# Reading a minibinder's interface with a DUF6843 protein

The starting design is a 63-residue minibinder that lays its first strand alongside a strand of the target, a DUF6843 domain-containing protein from Bacillaceae.

Target sequence: MKKYIIVAISLLFLAGCSFNKQETTNNIFLIPEGFEGSIFTFYNMPDEPPLKKEDDYTVIPVKEKTLDVLKDTEISQYGVSFTSTKDMIYGVVNDKYYYVDKNGKRKEINDQCISLGSNGGFSGKNGEDIKYSVIQVTSSSCGPSFKENGRNDFNAQVNHVGKYYFQKLAIKK

Starting binder: MEEKYFAFEFYRPRLGEDGKFPLRFNFIIIDEDGNVTVEVKELVAEDSKELAELIEKEKELFK

Here is the predicted structure of the unmutated complex.
Amino acid sequence: MKKYIIVAISLLFLAGCSFNKQETTNNIFLIPEGFEGSIFTFYNMPDEPPLKKEDDYTVIPVKEKTLDVLKDTEISQYGVSFTSTKDMIYGVVNDKYYYVDKNGKRKEINDQCISLGSNGGFSGKNGEDIKYSVIQVTSSSCGPSFKENGRNDFNAQVNHVGKYYFQKLAIKK
Amino acid sequence: MEEKYFAFEFYRPRLGEDGKFPLRFNFIIIDEDGNVTVEVKELVAEDSKELAELIEKEKELFK
């Protein structure tokens, strides 16, 4: 009697979980070890590779680049990923973040070291709808304040990087 | 014929305590003289499916 009631309750919990379907973002960011700064992912870029999958996750490989206007500053290096994948997924945030060393070994980054930024878009020079997503990563400034607000110098970097790619890629209408 | 730059921006939508997704769109227009106009639209999506639909709908209407 008691045994069957416990099993029935467990089945109800499983059914409840299925009923509560929400889309989840499920990105894996692969970030070069030692990098701190802002990271832009640009979607719907022609002649770029599509993002690869690992199980239910979309893998975003990040490269470091130097922004020329910032080259004499501590924020000269930013992260970027370009892809032909059409768009990001919106929903409940369920992303994972890893530092990757020279040998490809992954080390998980604590979510207190990540700040979620804005999403945006504009029309590219060939009429494509370019979309982007921004995050920040730190290893030196982790904590609730960074998670909520990012870092002021990284916020300034976002503006400079964003302006650079907008001027480079956008078309007037 | 006047040409302008059009862009949009919004913070990553997050699930609120009421089970809904608040969404604040900034629509950015830059004219030939470099003047920037920002139009703000606030929406609430009832779930993640509506969230994706609203984002795509608003992008298309702005264009």

Binder Phe8, Phe10 and Arg12 form backbone hydrogen bonds with target Gly121, Asn119 and Gly117. Binder Tyr5, Ala7 and Ile30 gather around target Phe166, while the binder's helix rests Leu51 and Ile55 on target Tyr90.

The structures and binding effects that follow, however plausible, are computed predictions, not measurements. Each design mutates the template, meaning the best binder so far.

## 1. S48N

Q: If S48N were the only difference from the template, would predicted binding remain the same?

A: No, it would decrease. Binder Ser48, in the helix, hydrogen-bonds to target Gln22 and the Glu23 backbone. Asparagine keeps the Glu23 bond and reaches target Gly91 but loses Gln22, suggesting that the small hydroxyl fits this loop better.

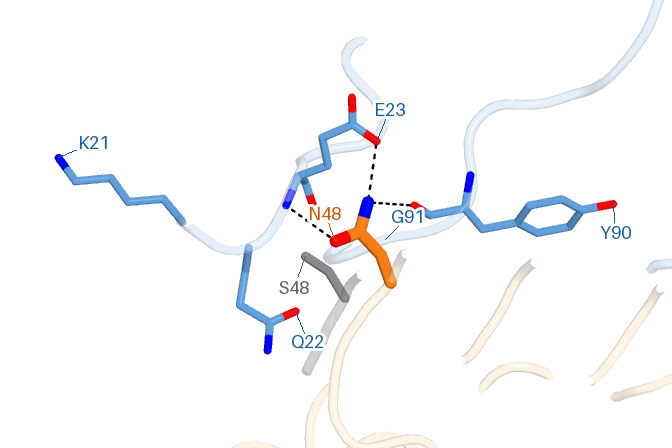
S48N near target Gln22, Glu23 and Gly91, with the old side chain gray, the new one orange and target residues blue. Dashes in these pictures mark polar contacts in a single prediction; the text goes by what most predictions agree on, which may be fewer bonds.

## 2. F6E

Q: Can you tell me whether F6E improves or worsens predicted binding?

A: Neither; it looks neutral. In the binder's first strand, a ring lying against target Lys173 gives way to a salt bridge with it. Binder Lys4 loses its backbone bond to that lysine, so gains and losses may cancel. The template stays.

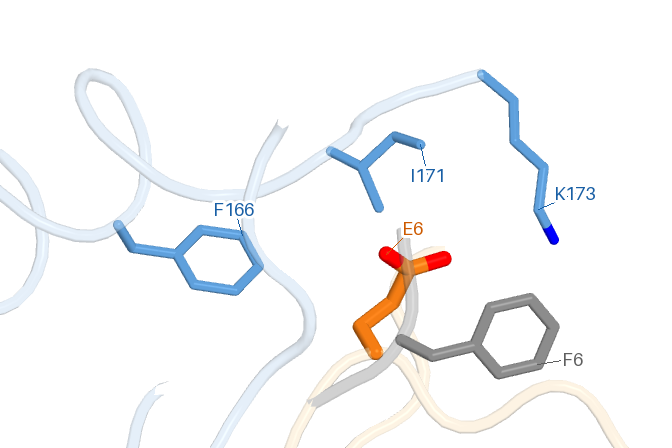
F6E beside target Phe166, Ile171 and Lys173.

## 3. E9Y, R12E, F21Y, S48F

Q: How would you describe the predicted impact of E9Y, R12E, F21Y and S48F together?

A: Strongly negative, most likely. No reliable pose emerges. R12E places an acid where arginine pairs with target Asp95, and S48F removes the hydroxyl serving target Gln22. Either could hurt, but the blame cannot be divided.

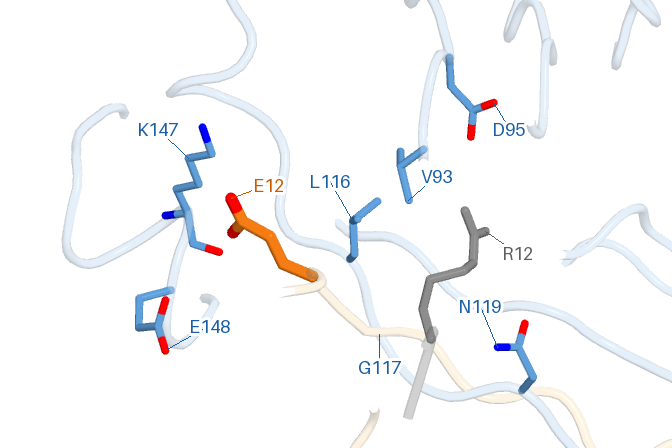
R12E laid onto the earlier pose, near target Val93, Asp95 and Gly117.

## 4. K4L

Q: With K4L alone, would predicted binding stay the same?

A: No, it would fall. Binder Lys4, in the opening loop, makes a backbone hydrogen bond with target Lys173, whereas leucine only grazes that residue. Since leucine has the same backbone groups, the loop probably sits differently.

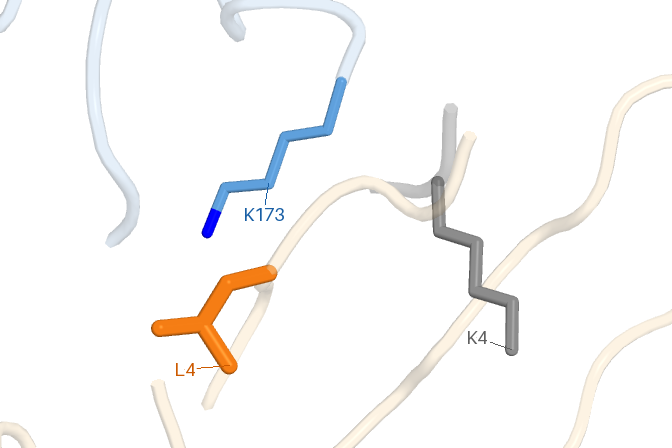
K4L near target Lys173, with the old binder laid onto the new pose.

## 5. E3Q

Q: Does E3Q improve or worsen modelled binding?

A: It worsens it. Binder Glu3 leans on target Lys172, while glutamine finds no lasting partner, and neighboring Lys4 and Tyr5 also lose contacts. The negative charge may help hold this loop near the target's lysine-rich tail.

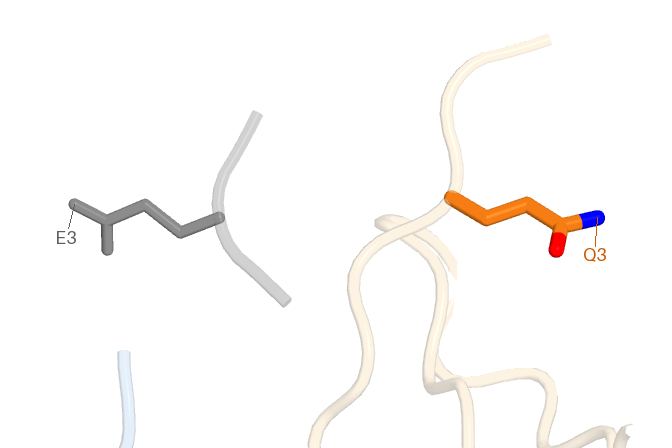
E3Q with the old binder laid onto the new pose and no target residue close enough to draw.

## 6. P13L, D47F, K59R, E60K

Q: What impact would you expect from P13L, D47F, K59R and E60K?

A: A large predicted loss, with no dependable placement of the binder. Its loop residues Pro13 and Asp47 only skim the target in the template, though they may support the fold. The helix mutations put positive charges near both target Asp129 and Lys131. No single cause stands out.

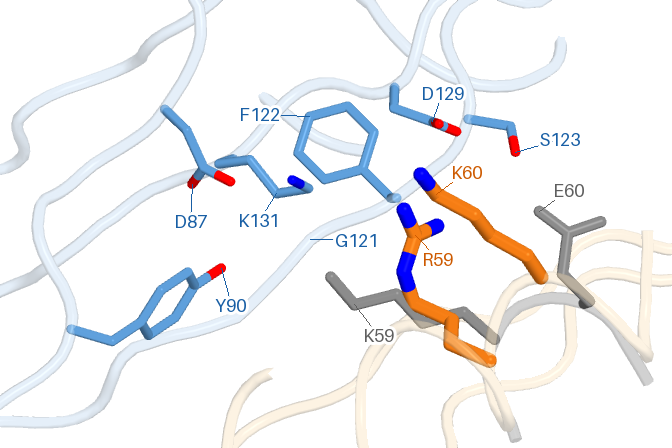
K59R and E60K near target Asp87, Asp129 and Lys131.

## 7. Y5E, F6Q, F8S, D47N

Q: If Y5E, F6Q, F8S and D47N were the only differences, would predicted binding hold steady?

A: No, it would drop sharply, leaving the pose uncertain. The binder's first strand loses rings that cover target Phe166, Lys173 and the Gly120–Gly121 stretch. Stripping so much nonpolar surface at once plausibly unsettles it.

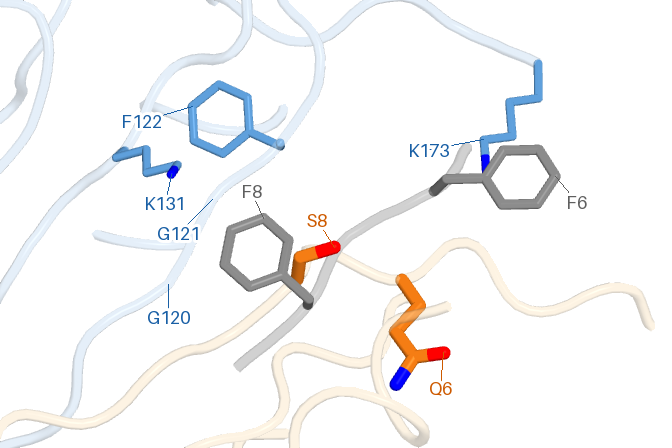
F8S and F6Q near target Gly120, Gly121 and Lys173.

## 8. F6Y, A7K, R12E, F21D

Q: Do F6Y, A7K, R12E and F21D together help or hurt predicted binding?

A: They hurt it, and the pose shifts. Binder Tyr6 gains hydrogen bonds with target Ser123 and Asp129, but Lys7 leaves target Phe166 and Asp21 has no stable partner. Binder Glu12 turns to target Gly91, abandoning arginine's bonds to Asp95, Gly117 and Ser133. The losses seem to outweigh the gains.

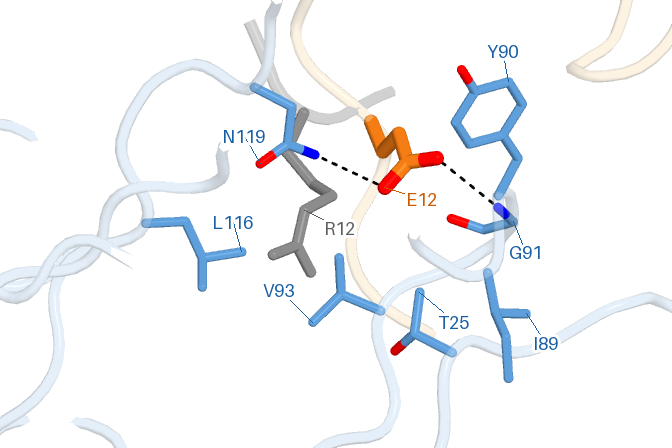
R12E among target Gly91, Val93 and Leu116.

## 9. K63Q

Q: How would you describe the predicted impact of K63Q?

A: Negligible, most likely. The binder's terminal lysine forms a salt bridge with target Asp129, which glutamine merely brushes. An ion pair at a mobile chain end probably contributes little. The starting design remains the template.

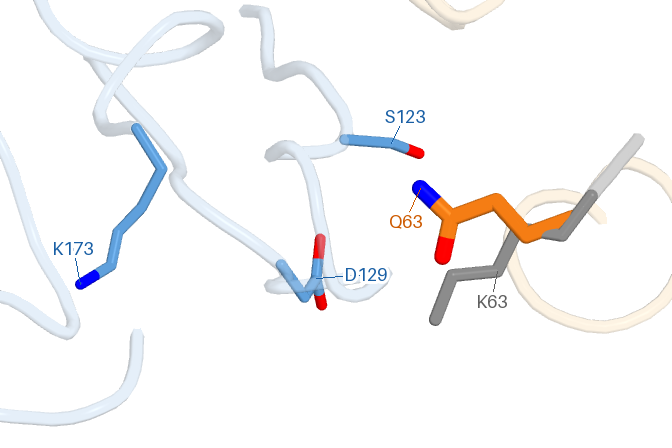
K63Q near target Ser123, Asp129 and Lys173.

## 10. E2M, K4N, L51I, I55A

Q: Would E2M, K4N, L51I and I55A leave predicted binding unchanged?

A: No, it would decrease. Binder Met2 makes no consistent contact, Asn4 retains the backbone bond to target Lys173, and Ile51 still meets target Tyr90. Binder Ala55 no longer reaches that ring, a plausible cost, though it is not tested alone.

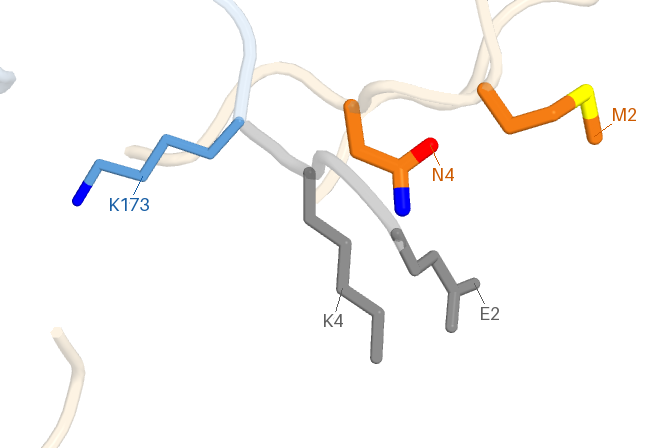
K4N and E2M beside target Lys173.

## 11. E9Y

Q: Can you tell whether E9Y by itself improves or worsens computed binding?

A: It worsens it. Binder Glu9 rests against target Ser118, while tyrosine makes only glancing contact with target Asn119, Gly120 and Tyr132. A rigid ring may fit poorly beside the paired strands.

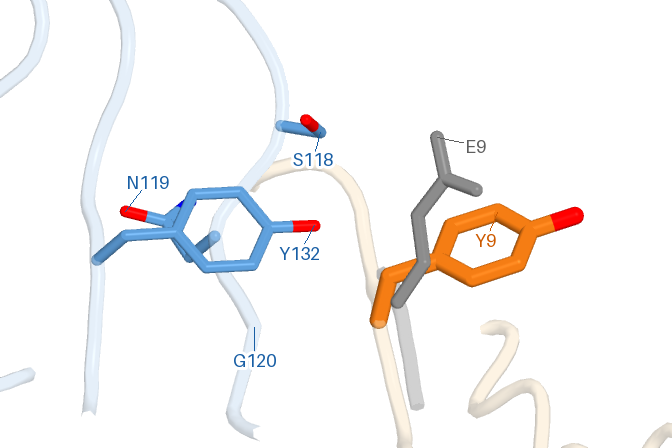
E9Y near target Ser118, Asn119, Gly120 and Tyr132.

## 12. K59Y

Q: What is the expected impact of K59Y on binding?

A: Positive, most likely. Binder Lys59, in the helix, pairs with target Asp87 but crowds the similarly charged target Lys131. Tyrosine gives up that salt bridge, settles against target Phe122 and Asp129, and hydrogen-bonds to Ser123. Relieving repulsion while adding a ring and hydroxyl appears a good trade. This design becomes the template.

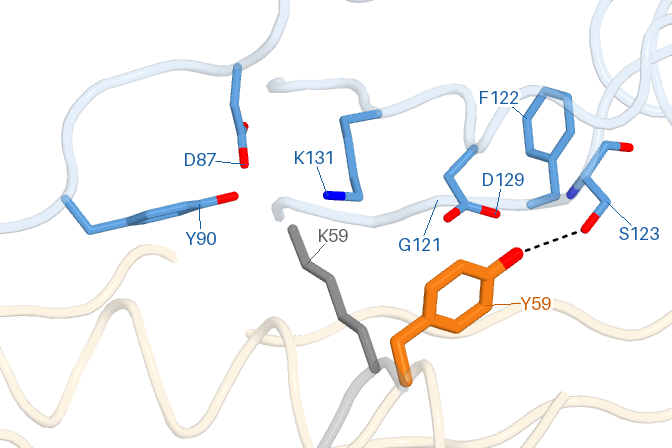
K59Y among target Asp87, Phe122, Ser123, Asp129 and Lys131.

## 13. Y5Q

Q: If Y5Q were the only difference from the new template, would predicted binding remain the same?

A: Yes, about the same. Binder Tyr5 spans target Phe166, Ala170, Ile171 and Lys172. Glutamine keeps Phe166 and Lys172, so the ring seems dispensable. The template keeps tyrosine.

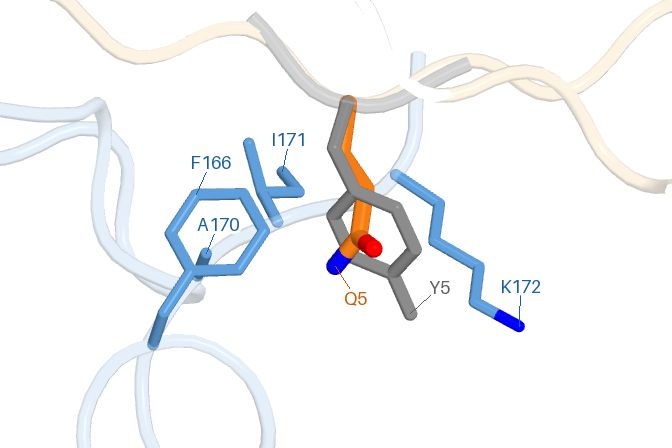
Y5Q beside target Phe166, Ala170, Ile171 and Lys172.

## 14. Y5F, A7M, E9H, F21Y

Q: Do Y5F, A7M, E9H and F21Y improve or worsen predicted binding?

A: They worsen it greatly. Binder Phe5 preserves tyrosine's contacts, Met7 adds target Tyr132, His9 meets target Ser118, and Tyr21 moves from target Gly91 to Val92. Binder Phe8 loses some packing, but the contacts do not explain so large a fall.

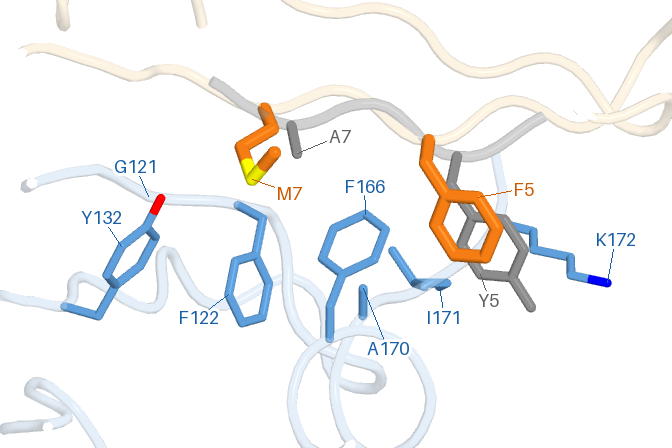
Y5F and A7M near target Tyr132, Phe166 and Lys172.

## 15. E3R, A7I, E9H, F21Y

Q: How would you describe the predicted impact of E3R, A7I, E9H and F21Y?

A: Strongly negative, most likely. Binder Arg3 loses target Lys172, perhaps through repulsion, and Lys4 loses its backbone bond, although Ile7 still touches target Phe166. This design and the previous one share His9, Tyr21 and a larger residue 7, making each a suspect.

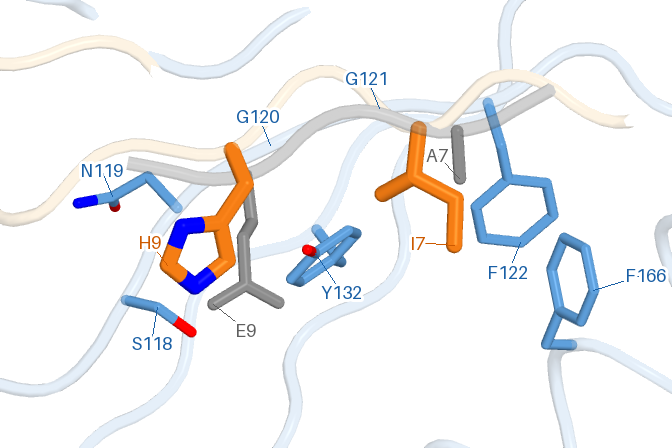
A7I and E9H near target Ser118, Tyr132 and Phe166.

## 16. F21W

Q: With only F21W, would modelled binding stay the same?

A: No, it would increase. Phe21, in the binder's second strand, touches target Gly91. Tryptophan also covers target Val92 and Gln22 and hydrogen-bonds to the latter. Its broad ring and NH group seem suited to bridging these loops, even though binder Arg12 loses its salt bridge to target Asp95. F21W joins K59Y in the template.

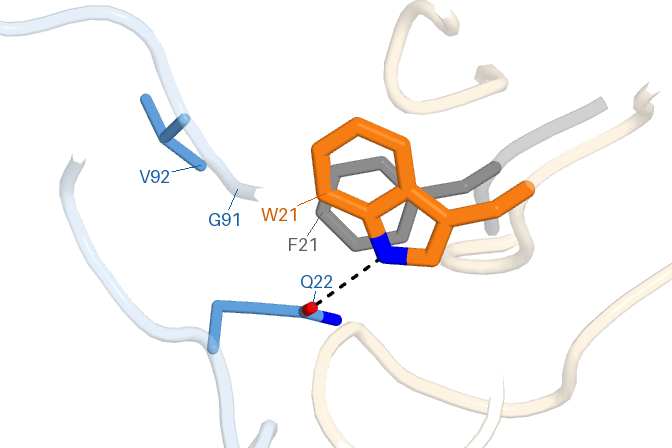
F21W beside target Gln22, Gly91 and Val92.

## 17. F6W

Q: Can you tell me whether F6W improves or worsens predicted binding?

A: It worsens it greatly. Binder Phe6 lies against target Lys173, but tryptophan loses that contact and only skims target Phe122, Ser123 and Phe166. The larger ring may be hard to accommodate, though the contacts leave the size of the loss unexplained.

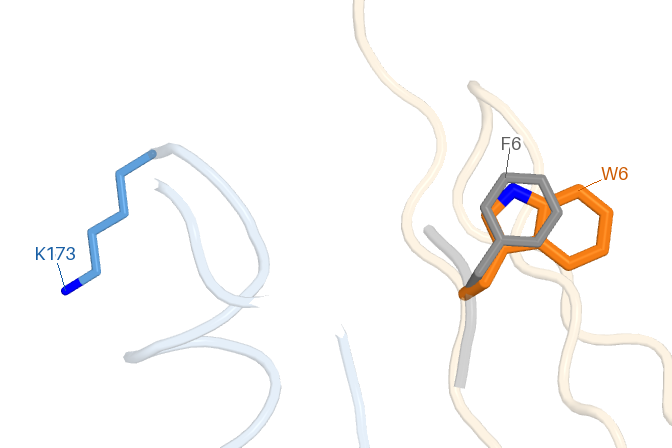
F6W near target Lys173.

## 18. Y5Q, F6K, Y11K, I30V

Q: What impact would you expect from Y5Q, F6K, Y11K and I30V?

A: Positive, most likely. Binder Gln5 keeps target Phe166 and Lys172 and hydrogen-bonds to the Ala170 backbone, while Val30 maintains contact with Phe166. Both new lysines touch the target only lightly, and binder Arg12 gains a hydrogen bond to target Asn119. Y5Q alone looks neutral on an earlier template, so the credit goes to the combination, which is carried forward.

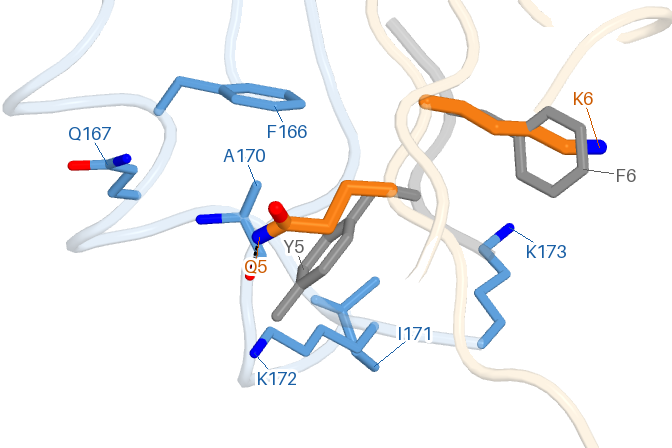
Y5Q and F6K near target Phe166, Ala170, Lys172 and Lys173.

## What the target wants

The best design overall carries Y5Q, F6K, Y11K, F21W, I30V and K59Y. It is predicted to bind far better than the start, with a confidently modelled interface.

Final binder: MEEKQKAFEFKRPRLGEDGKWPLRFNFIIVDEDGNVTVEVKELVAEDSKELAELIEKEYELFK

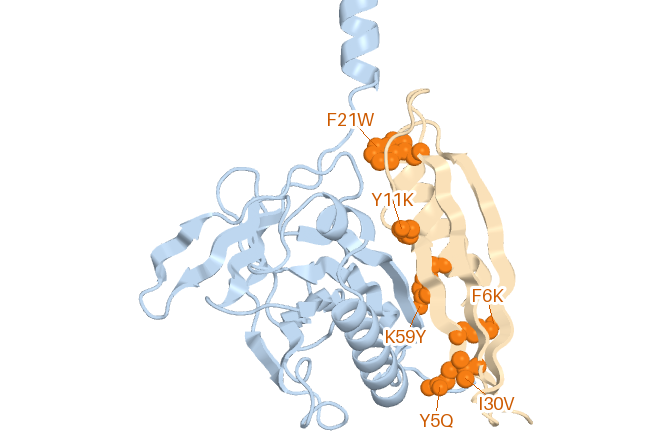
The final complex, with the target pale blue, the binder pale orange and side chains that differ from the start as orange spheres.

The predictions favor a binder strand whose Phe8, Phe10 and Arg12 pair with the backbone from target Gly117 to Gly121. Around it, they retain nonpolar side chains at binder positions 7 and 30 against target Phe166, and at 51 and 55 against target Tyr90.

The clearest predicted gains come from aromatic side chains that also hydrogen-bond: binder Trp21 at target Gln22, Gly91 and Val92, and binder Tyr59 at target Phe122, Ser123 and Asp129. Binder Ser48, Glu3 and Lys4 are worth keeping, while positions 5 and 63 accept glutamine and position 6 can take a flexible, charged side chain.

The predictions discourage tryptophan at binder position 6, tyrosine at 9 and asparagine at 48. An acid at 12, histidine at 9 and a larger residue at 7 also accompany predicted losses, but only alongside other mutations, so the case against them is less certain.